Client: How does a minibinder hold an exposed strand edge, where backbone groups need hydrogen-bond partners and hydrophobic side chains lie among charged ones? My target is the uncharacterized protein aq_2172 from Aquifex aeolicus.

Target: SENYVRSLEKLKEEITVRSELKGVEIQLYGEKGLEWRIQGKTLTYADNQVVINEPVIRTQDYTITSEKLYMNKKTRKGRLEGNVEIRGPNLYLRTTNAYIDLVKNISWGYNELILRKDTNVIKGRGFKIFFKPFKVQINEVESIHTTS

Starting binder: MTVEERIEKVLRERFGVERVDFEFDEETEELIVSIVYPSDDARRIAEISEAVNEVLEGREKLVIIIPNPDGSASIEFFFDDPEYRRRR

Structure prediction before any mutation:
């Protein structure tokens, strides 16, 4: 019966992985195929700017979320506002706002942040993340705490 | 056959799209290809995006997808076409 229960849990996970269009989507393709996928609740146009509410931005192993994304269609650069979170393998960063460049594959910010990387919890101000290859820089480190 | 003609052919013949609209954005100098697909099924839309990307052979492309109230999806493809720019 325990094996049966585990089989049901795996089936439920497979069922909940769906490719449904649940709102607006923006895709950026580059030389190697799909590089960025942005999904959001709603989208509005304003000149060359796209405003996306509740964006979920994905590339390879990283996911970025916030309350809003303001993206320039010409430059592919964006500003993330409100409860910005960046998640990846052994990485979690939280801050209040940030910027992203989908062409250069970087994200950066100037505000206070909390970064959990591996067993370290770092509080700091200002950051820059490169996604290809992955690298994280913190401008001013305020504290480091190692979890066990 | 031009890149834009190949994209139109794929959209019409493989996906049954009846109307393919072209517009050139003078500010970005990009070609905009717009369709309304009669379904908002994410898997089908992903197939369309991949098929257009195959025609573009690694050119950078922005795709904007908006589901419509009637269950269709508006899809716009933005890309640079140097040959089209020169012909203008």
């Amino acid at each position: 019966s325990e094996n049966y229960v585990r089989s049901l849990e795996k089936l439920k996970e497979e069922i909940t992985v769906r490719s449904e269009l649940k709102g607006v989507e923006i895709q950026l393709y580059g030389e190697k195929g799909l590089e960025w996928r942005i999904q959001g609740k709603t989208l509005t146009y304003a000149d060359n700017q796209v405003v996306i509410n509740e964006p979920v931005i994905r590339t390879q192993d990283y996911t970025i979320t916030s309350e809003k994304l303001y993206m320039n269609k010409k430059t592919r650069k964006g500003r993330l506002e409100g409860n910005v979170e960046i998640r990846g393998p052994n990485l979690y960063l939280r801050t209040t706002n940030a910027y992203i460049d989908l062409v250069k594959n970087i994200s950066w910010g100037y505000n206070e942040l909390i970064l959990r990387k591996d067993t370290n919890v770092i509080k700091g101000r200002g950051f820059k993340i490169f996604f290809k290859p992955f690298k994280v820089q913190i401008n001013e480190v305020e504290s480091i705490h190692t979890t066990s | 056959m031009t890149v834009e003609e190949r994209i139109e052919k794929v959209l019409r013949e493989r996906f049954g799209v009846e109307r393919v609209d072209f517009e050139f954005d003078e500010e970005t100098e990009e070609l905009i290809v717009s369709i309304v697909y009669p379904s908002d099924d994410a898997r089908r839309i992903a197939e369309i995006s991949e098929a257009v990307n195959e025609v573009l052979e690694g050119r950078e492309k922005l795709v904007i997808i908006i589901p419509n109230p009637d269950g269709s999806a508006s899809i716009e493809f933005f890309f640079d076409d140097p040959e089209y720019r020169r012909r203008r």

Consultant: The structures are computed rather than measured, as is every outcome, which comes from comparing predicted interfaces. At the start, K61, V63 and I65 in the binder's third strand pair with the backbone of target Y29, Q27 and E25, while its second helix lies against Y29.

Client: What do D40T, A46S and E60D do?

Consultant: They rank better, giving a new working design. Loop residue 40 goes from grazing target L21 to bonding with its backbone and with target E20. That may explain the gain, although no substitution is isolated. Binder position 46 has no stable contact, and 60 stays peripheral.

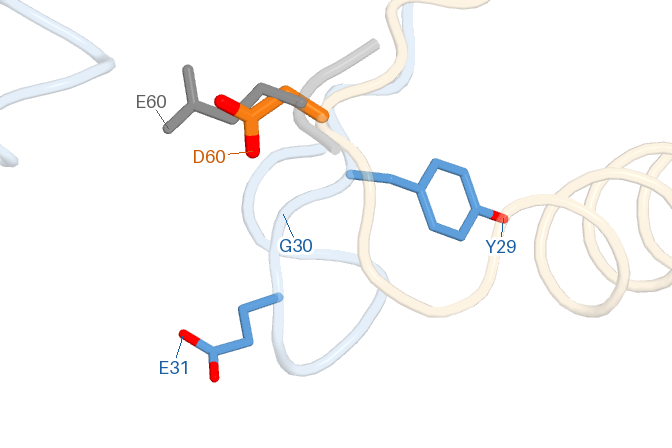
E60D near target Y29, G30 and E31, with the old side chain gray, the new orange and the target blue. Dashes in these pictures mark polar contacts in a single prediction; a bond that most other predictions lack is treated as absent in the text.

Client: And R43E with I66N?

Consultant: The ranking holds level, so neither is kept. Helix position 43 remains marginal, while strand position 66 trades target V24 and Y45 for L43.

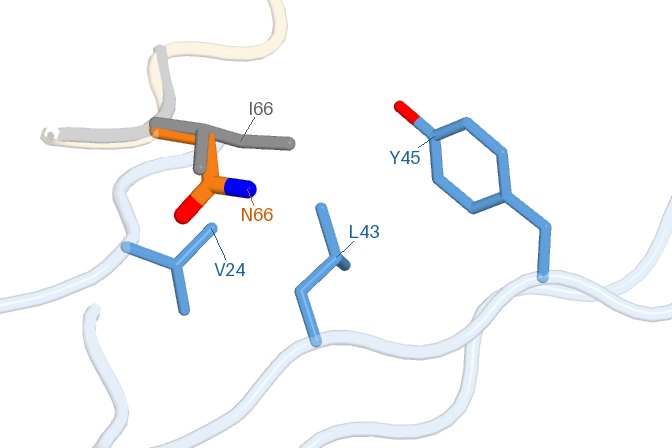
I66N with target V24, L43 and Y45.

Client: What about N53F and P67T?

Consultant: This variant ranks far worse. Binder N53 originally meets target Y29, and P67 meets target L21 and G23. Afterwards the binder cannot be placed reliably, so no contact reveals the cause.

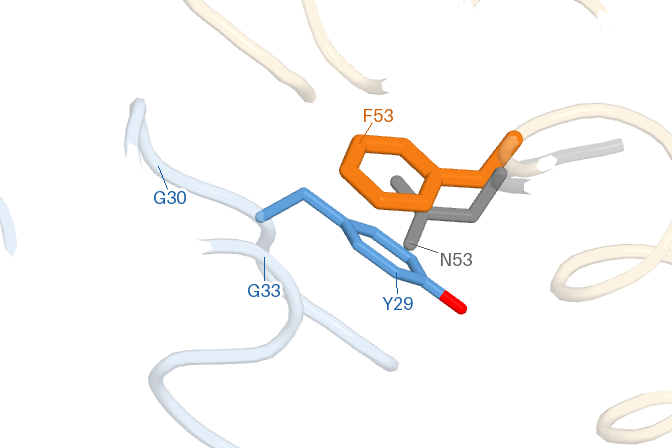
N53F with target Y29, G30 and G33, the old binder overlaid on the new pose.

Client: And N53H alone?

Consultant: It comes out slightly ahead in the prediction and is kept. This helix residue still rests against target Y29 and adds a hydrogen bond to the backbone of G30, plausibly because histidine offers both a flat ring and polar nitrogens.

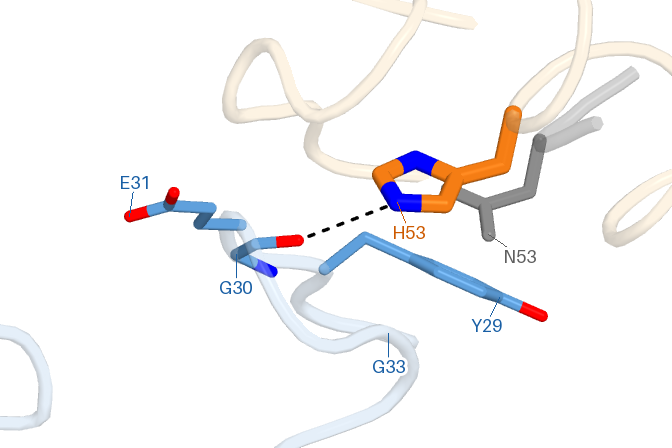
N53H with target Y29, G30, E31 and G33.

Client: How do T28Q, I65S and P67S fare?

Consultant: They fall far behind in the prediction, leaving no dependable binding arrangement. Beforehand, binder T28 bonds through its backbone to target K74, I65 contacts target L21, E25 and Q27, and P67 meets target G23 and V24. The serines may strip too much nonpolar surface from the pairing strand.

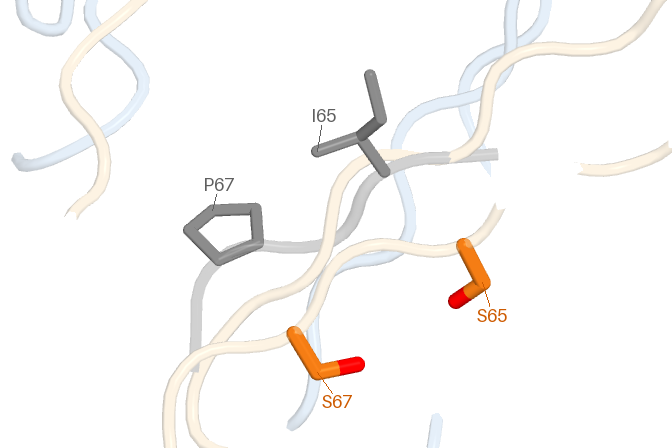
I65S and P67S, the old binder overlaid on the new pose.

Client: What about R85A and R86L?

Consultant: They are predicted to be harmless, but are not adopted. These third-helix positions make no lasting target contact before or after.

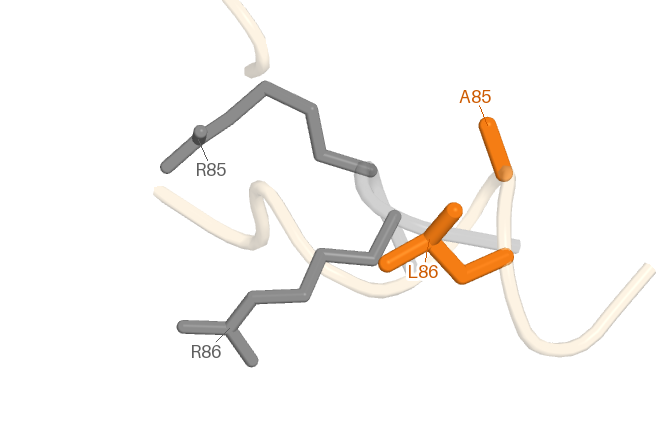
R85A and R86L, the old binder overlaid on the new pose.

Client: And T40D with K61F?

Consultant: This variant is predicted to bind more tightly and becomes the working design. The restored aspartate exchanges threonine's hydrogen bonds for a salt bridge with target K22. Binder F61 keeps the pairing and packing with target Y29, and its backbone gains a bond to target R76. Removing a positive charge near that arginine may help, but either substitution could be responsible.

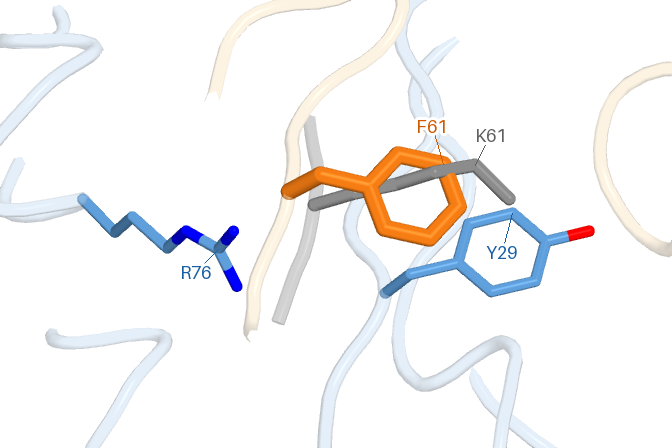
K61F with target Y29 and R76.

Client: What follows from F61I and P67L?

Consultant: The rank is about the same, and the working design stands. Binder I61 preserves phenylalanine's contacts, suggesting the ring is dispensable. Binder L67 still touches target K22 and G23 and adds a backbone bond to G23, while binder D40 loses its salt bridge.

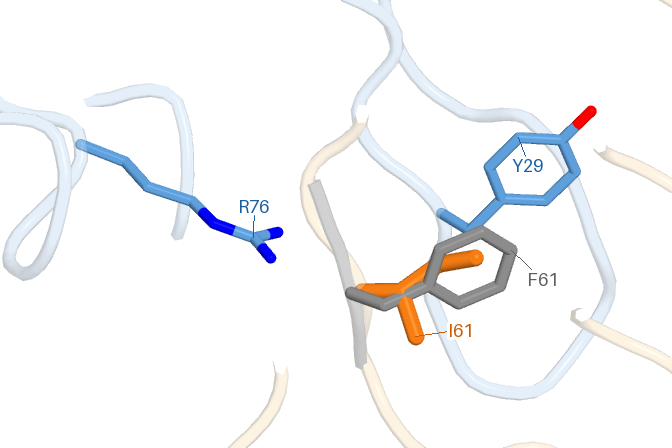
F61I with target Y29 and R76.

Client: How about D40Y, G58H and F61D?

Consultant: Together they are predicted to be very harmful. Binder Y40 bonds to the backbone of target G23 instead of bridging to K22, and loop residue H58 settles against target G30. Binder D61 keeps its contacts, but E50 loses target Y29. An acid may be poorly suited beside that ring, though its effect is not isolated.

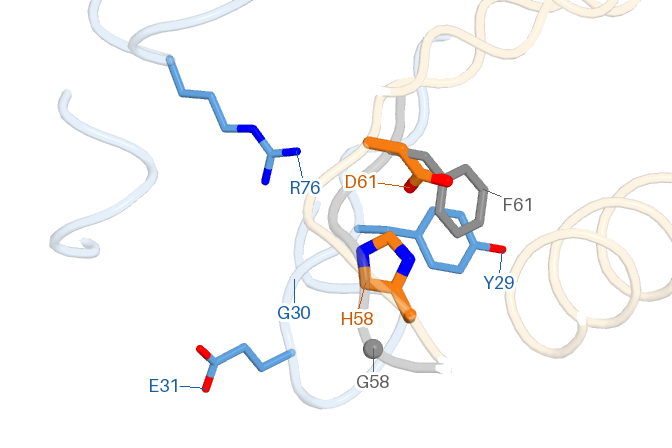
F61D and G58H with target Y29, G30, E31 and R76, the old binder overlaid on the new pose.

Client: And F61Q with I64V?

Consultant: They make little predicted difference and are left out. Binder Q61 retains target Y29 and R76, and the smaller V64 still reaches target Y45.

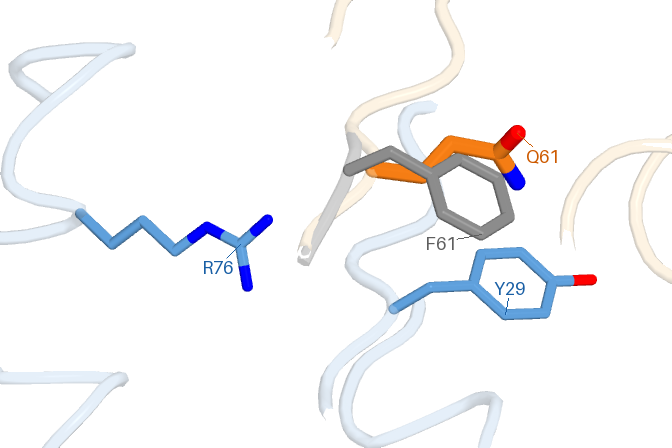
F61Q with target Y29 and R76.

Client: What do S49P, D60E and F61K give?

Consultant: The variant is predicted to bind much more weakly. Binder E60 gains a salt bridge to target R76, but K61 lacks the backbone bond to it. Binder P49 gives up serine's hydrogen bond to target Q27 and, having no backbone NH, may also strain the second helix.

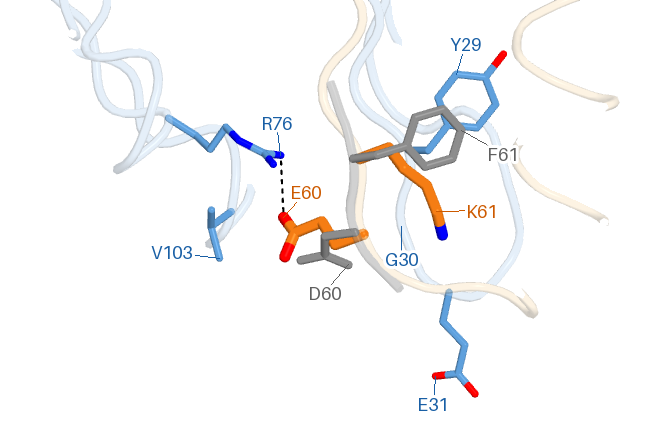
F61K and D60E with target Y29, G30, E31 and R76.

Client: And F79Y?

Consultant: It ties with the working design, which stays. Neither ring at this fourth-strand position engages the target consistently.

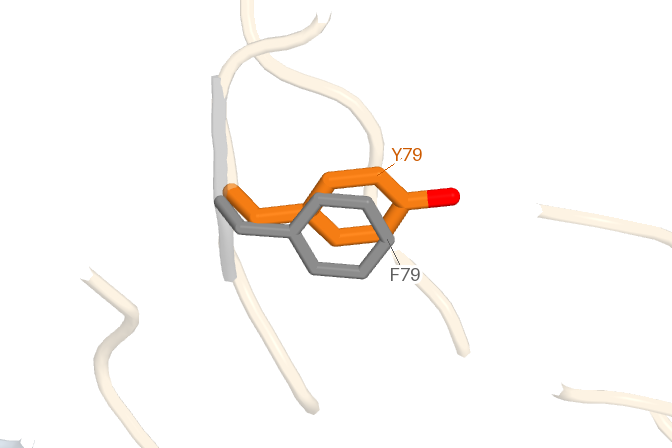
F79Y, with no target residue close enough to draw.

Client: What about V63N, I64V and P67H?

Consultant: They rank worse. Binder N63 adds hydrogen bonds to target Q27, and H67 pairs with the backbone of target K22 and G23. However, proline's packing goes, binder V64 only brushes target Y45, and salt bridges are lost or rearranged. The new polar bonds may not repay those losses.

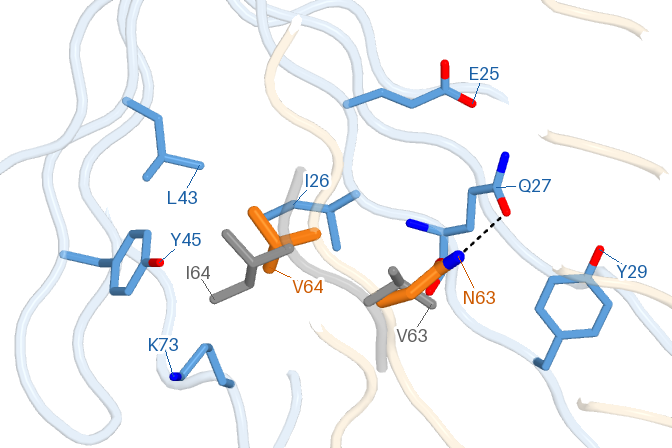
V63N and I64V with target I26, Q27, L43 and Y45.

Client: And V63N with E30Y and E76F?

Consultant: The ranking is essentially unchanged, so they are not kept. The binder shifts, with N63 hydrogen-bonding to target Q27. Its strand position 30 swaps a salt bridge with target K73 for contact with K74, and position 76 leaves target Y45 for L11 and I15. New packing may offset the lost polar contacts.

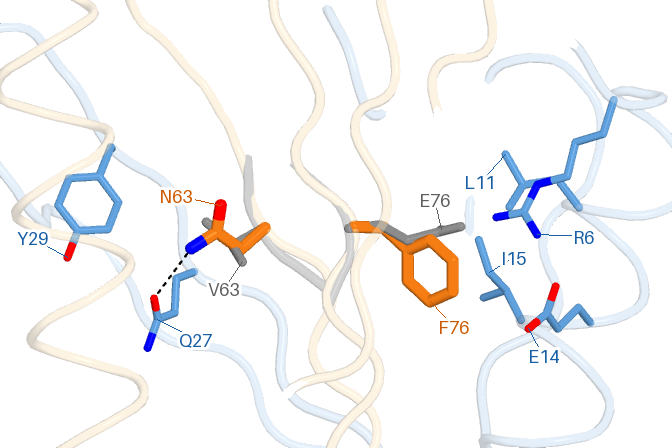
V63N and E76F with target L11, I15, Q27 and Y29, the old binder overlaid on the new pose.

Client: How do A42Y, I65Y and P67H fare?

Consultant: They come out far behind in the prediction. Helix position 42, previously unengaged, now presses against target K12, T16, E25 and R37 and bonds to E25 and Q27. Binder Y65 loses target Q27, and H67 scarcely reaches the target. The pose moves, perhaps because of the added bulk.

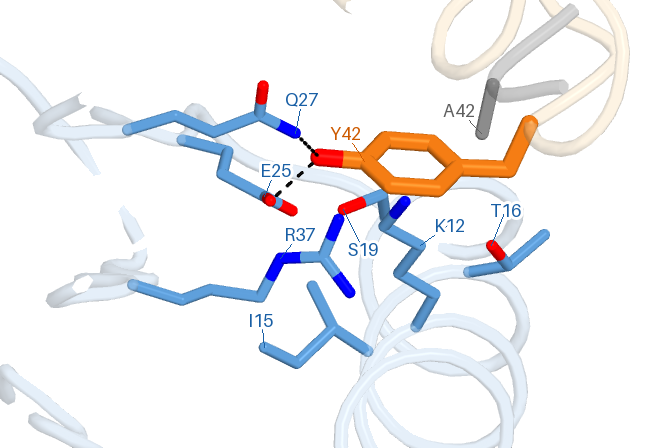
A42Y with target K12, T16, E25, Q27 and R37.

Client: And H53S with L62R?

Consultant: That pair is predicted to be harmful. Binder S53 keeps target Y29 but loses G33. Strand residue R62 bonds to the backbone of target K73 but gives up I26, and the binder shifts. A charged side chain probably suits the hydrophobic patch of target I26 and L28 less well than leucine.

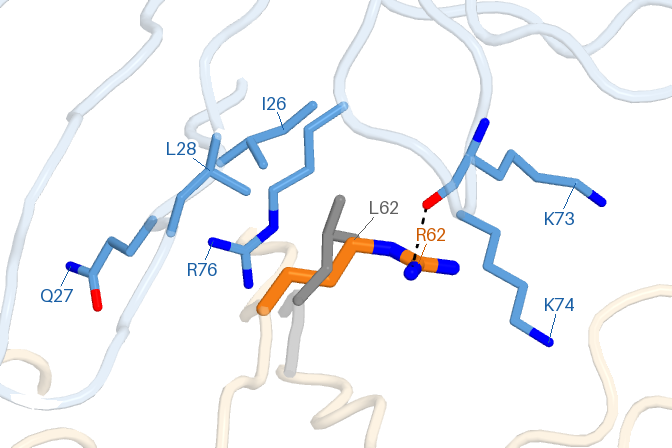
L62R with target I26, L28, K73 and R76.

Client: Which design is best overall?

Consultant: The one carrying A46S, N53H, E60D and K61F, with aspartate back at position 40. It ranks far better than the start, and its interface is predicted with confidence.

Final binder: MTVEERIEKVLRERFGVERVDFEFDEETEELIVSIVYPSDDARRISEISEAVHEVLEGRDFLVIIIPNPDGSASIEFFFDDPEYRRRR

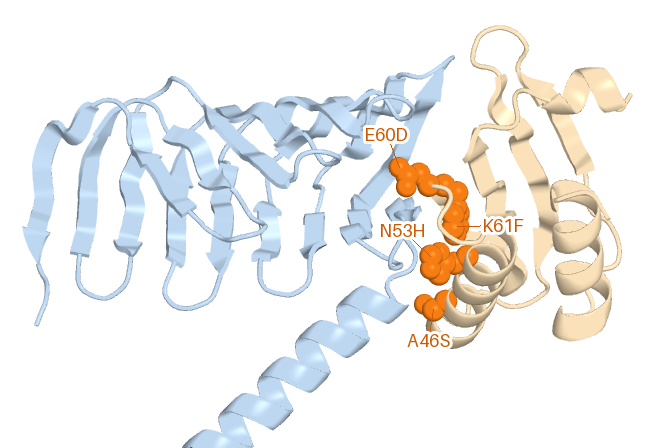
The final complex, target pale blue and binder pale orange, with side chains that differ from the start as orange spheres.

Client: So what does this target want?

Consultant: The predictions favor a strand pairing binder positions 61, 63 and 65 with target Y29, Q27 and E25, and nonpolar side chains from 62 to 67, including L62 against target I26 and L28. Position 61 appears to prefer an uncharged residue: phenylalanine, isoleucine or glutamine. From the binder's helix, S49 hydrogen-bonds to target Q27, while E50 and H53 flank target Y29. Around the rim, binder acids E30, D40 and D80 meet target K73, K22 and K74, though some of these bridges can go without an overall penalty.

The predictions argue against proline at 49, charge at 61 or 62, serine or tyrosine at 65, bulk at 42 and polar residues at 67. Each warning rests on combined substitutions, so individual blame remains an inference.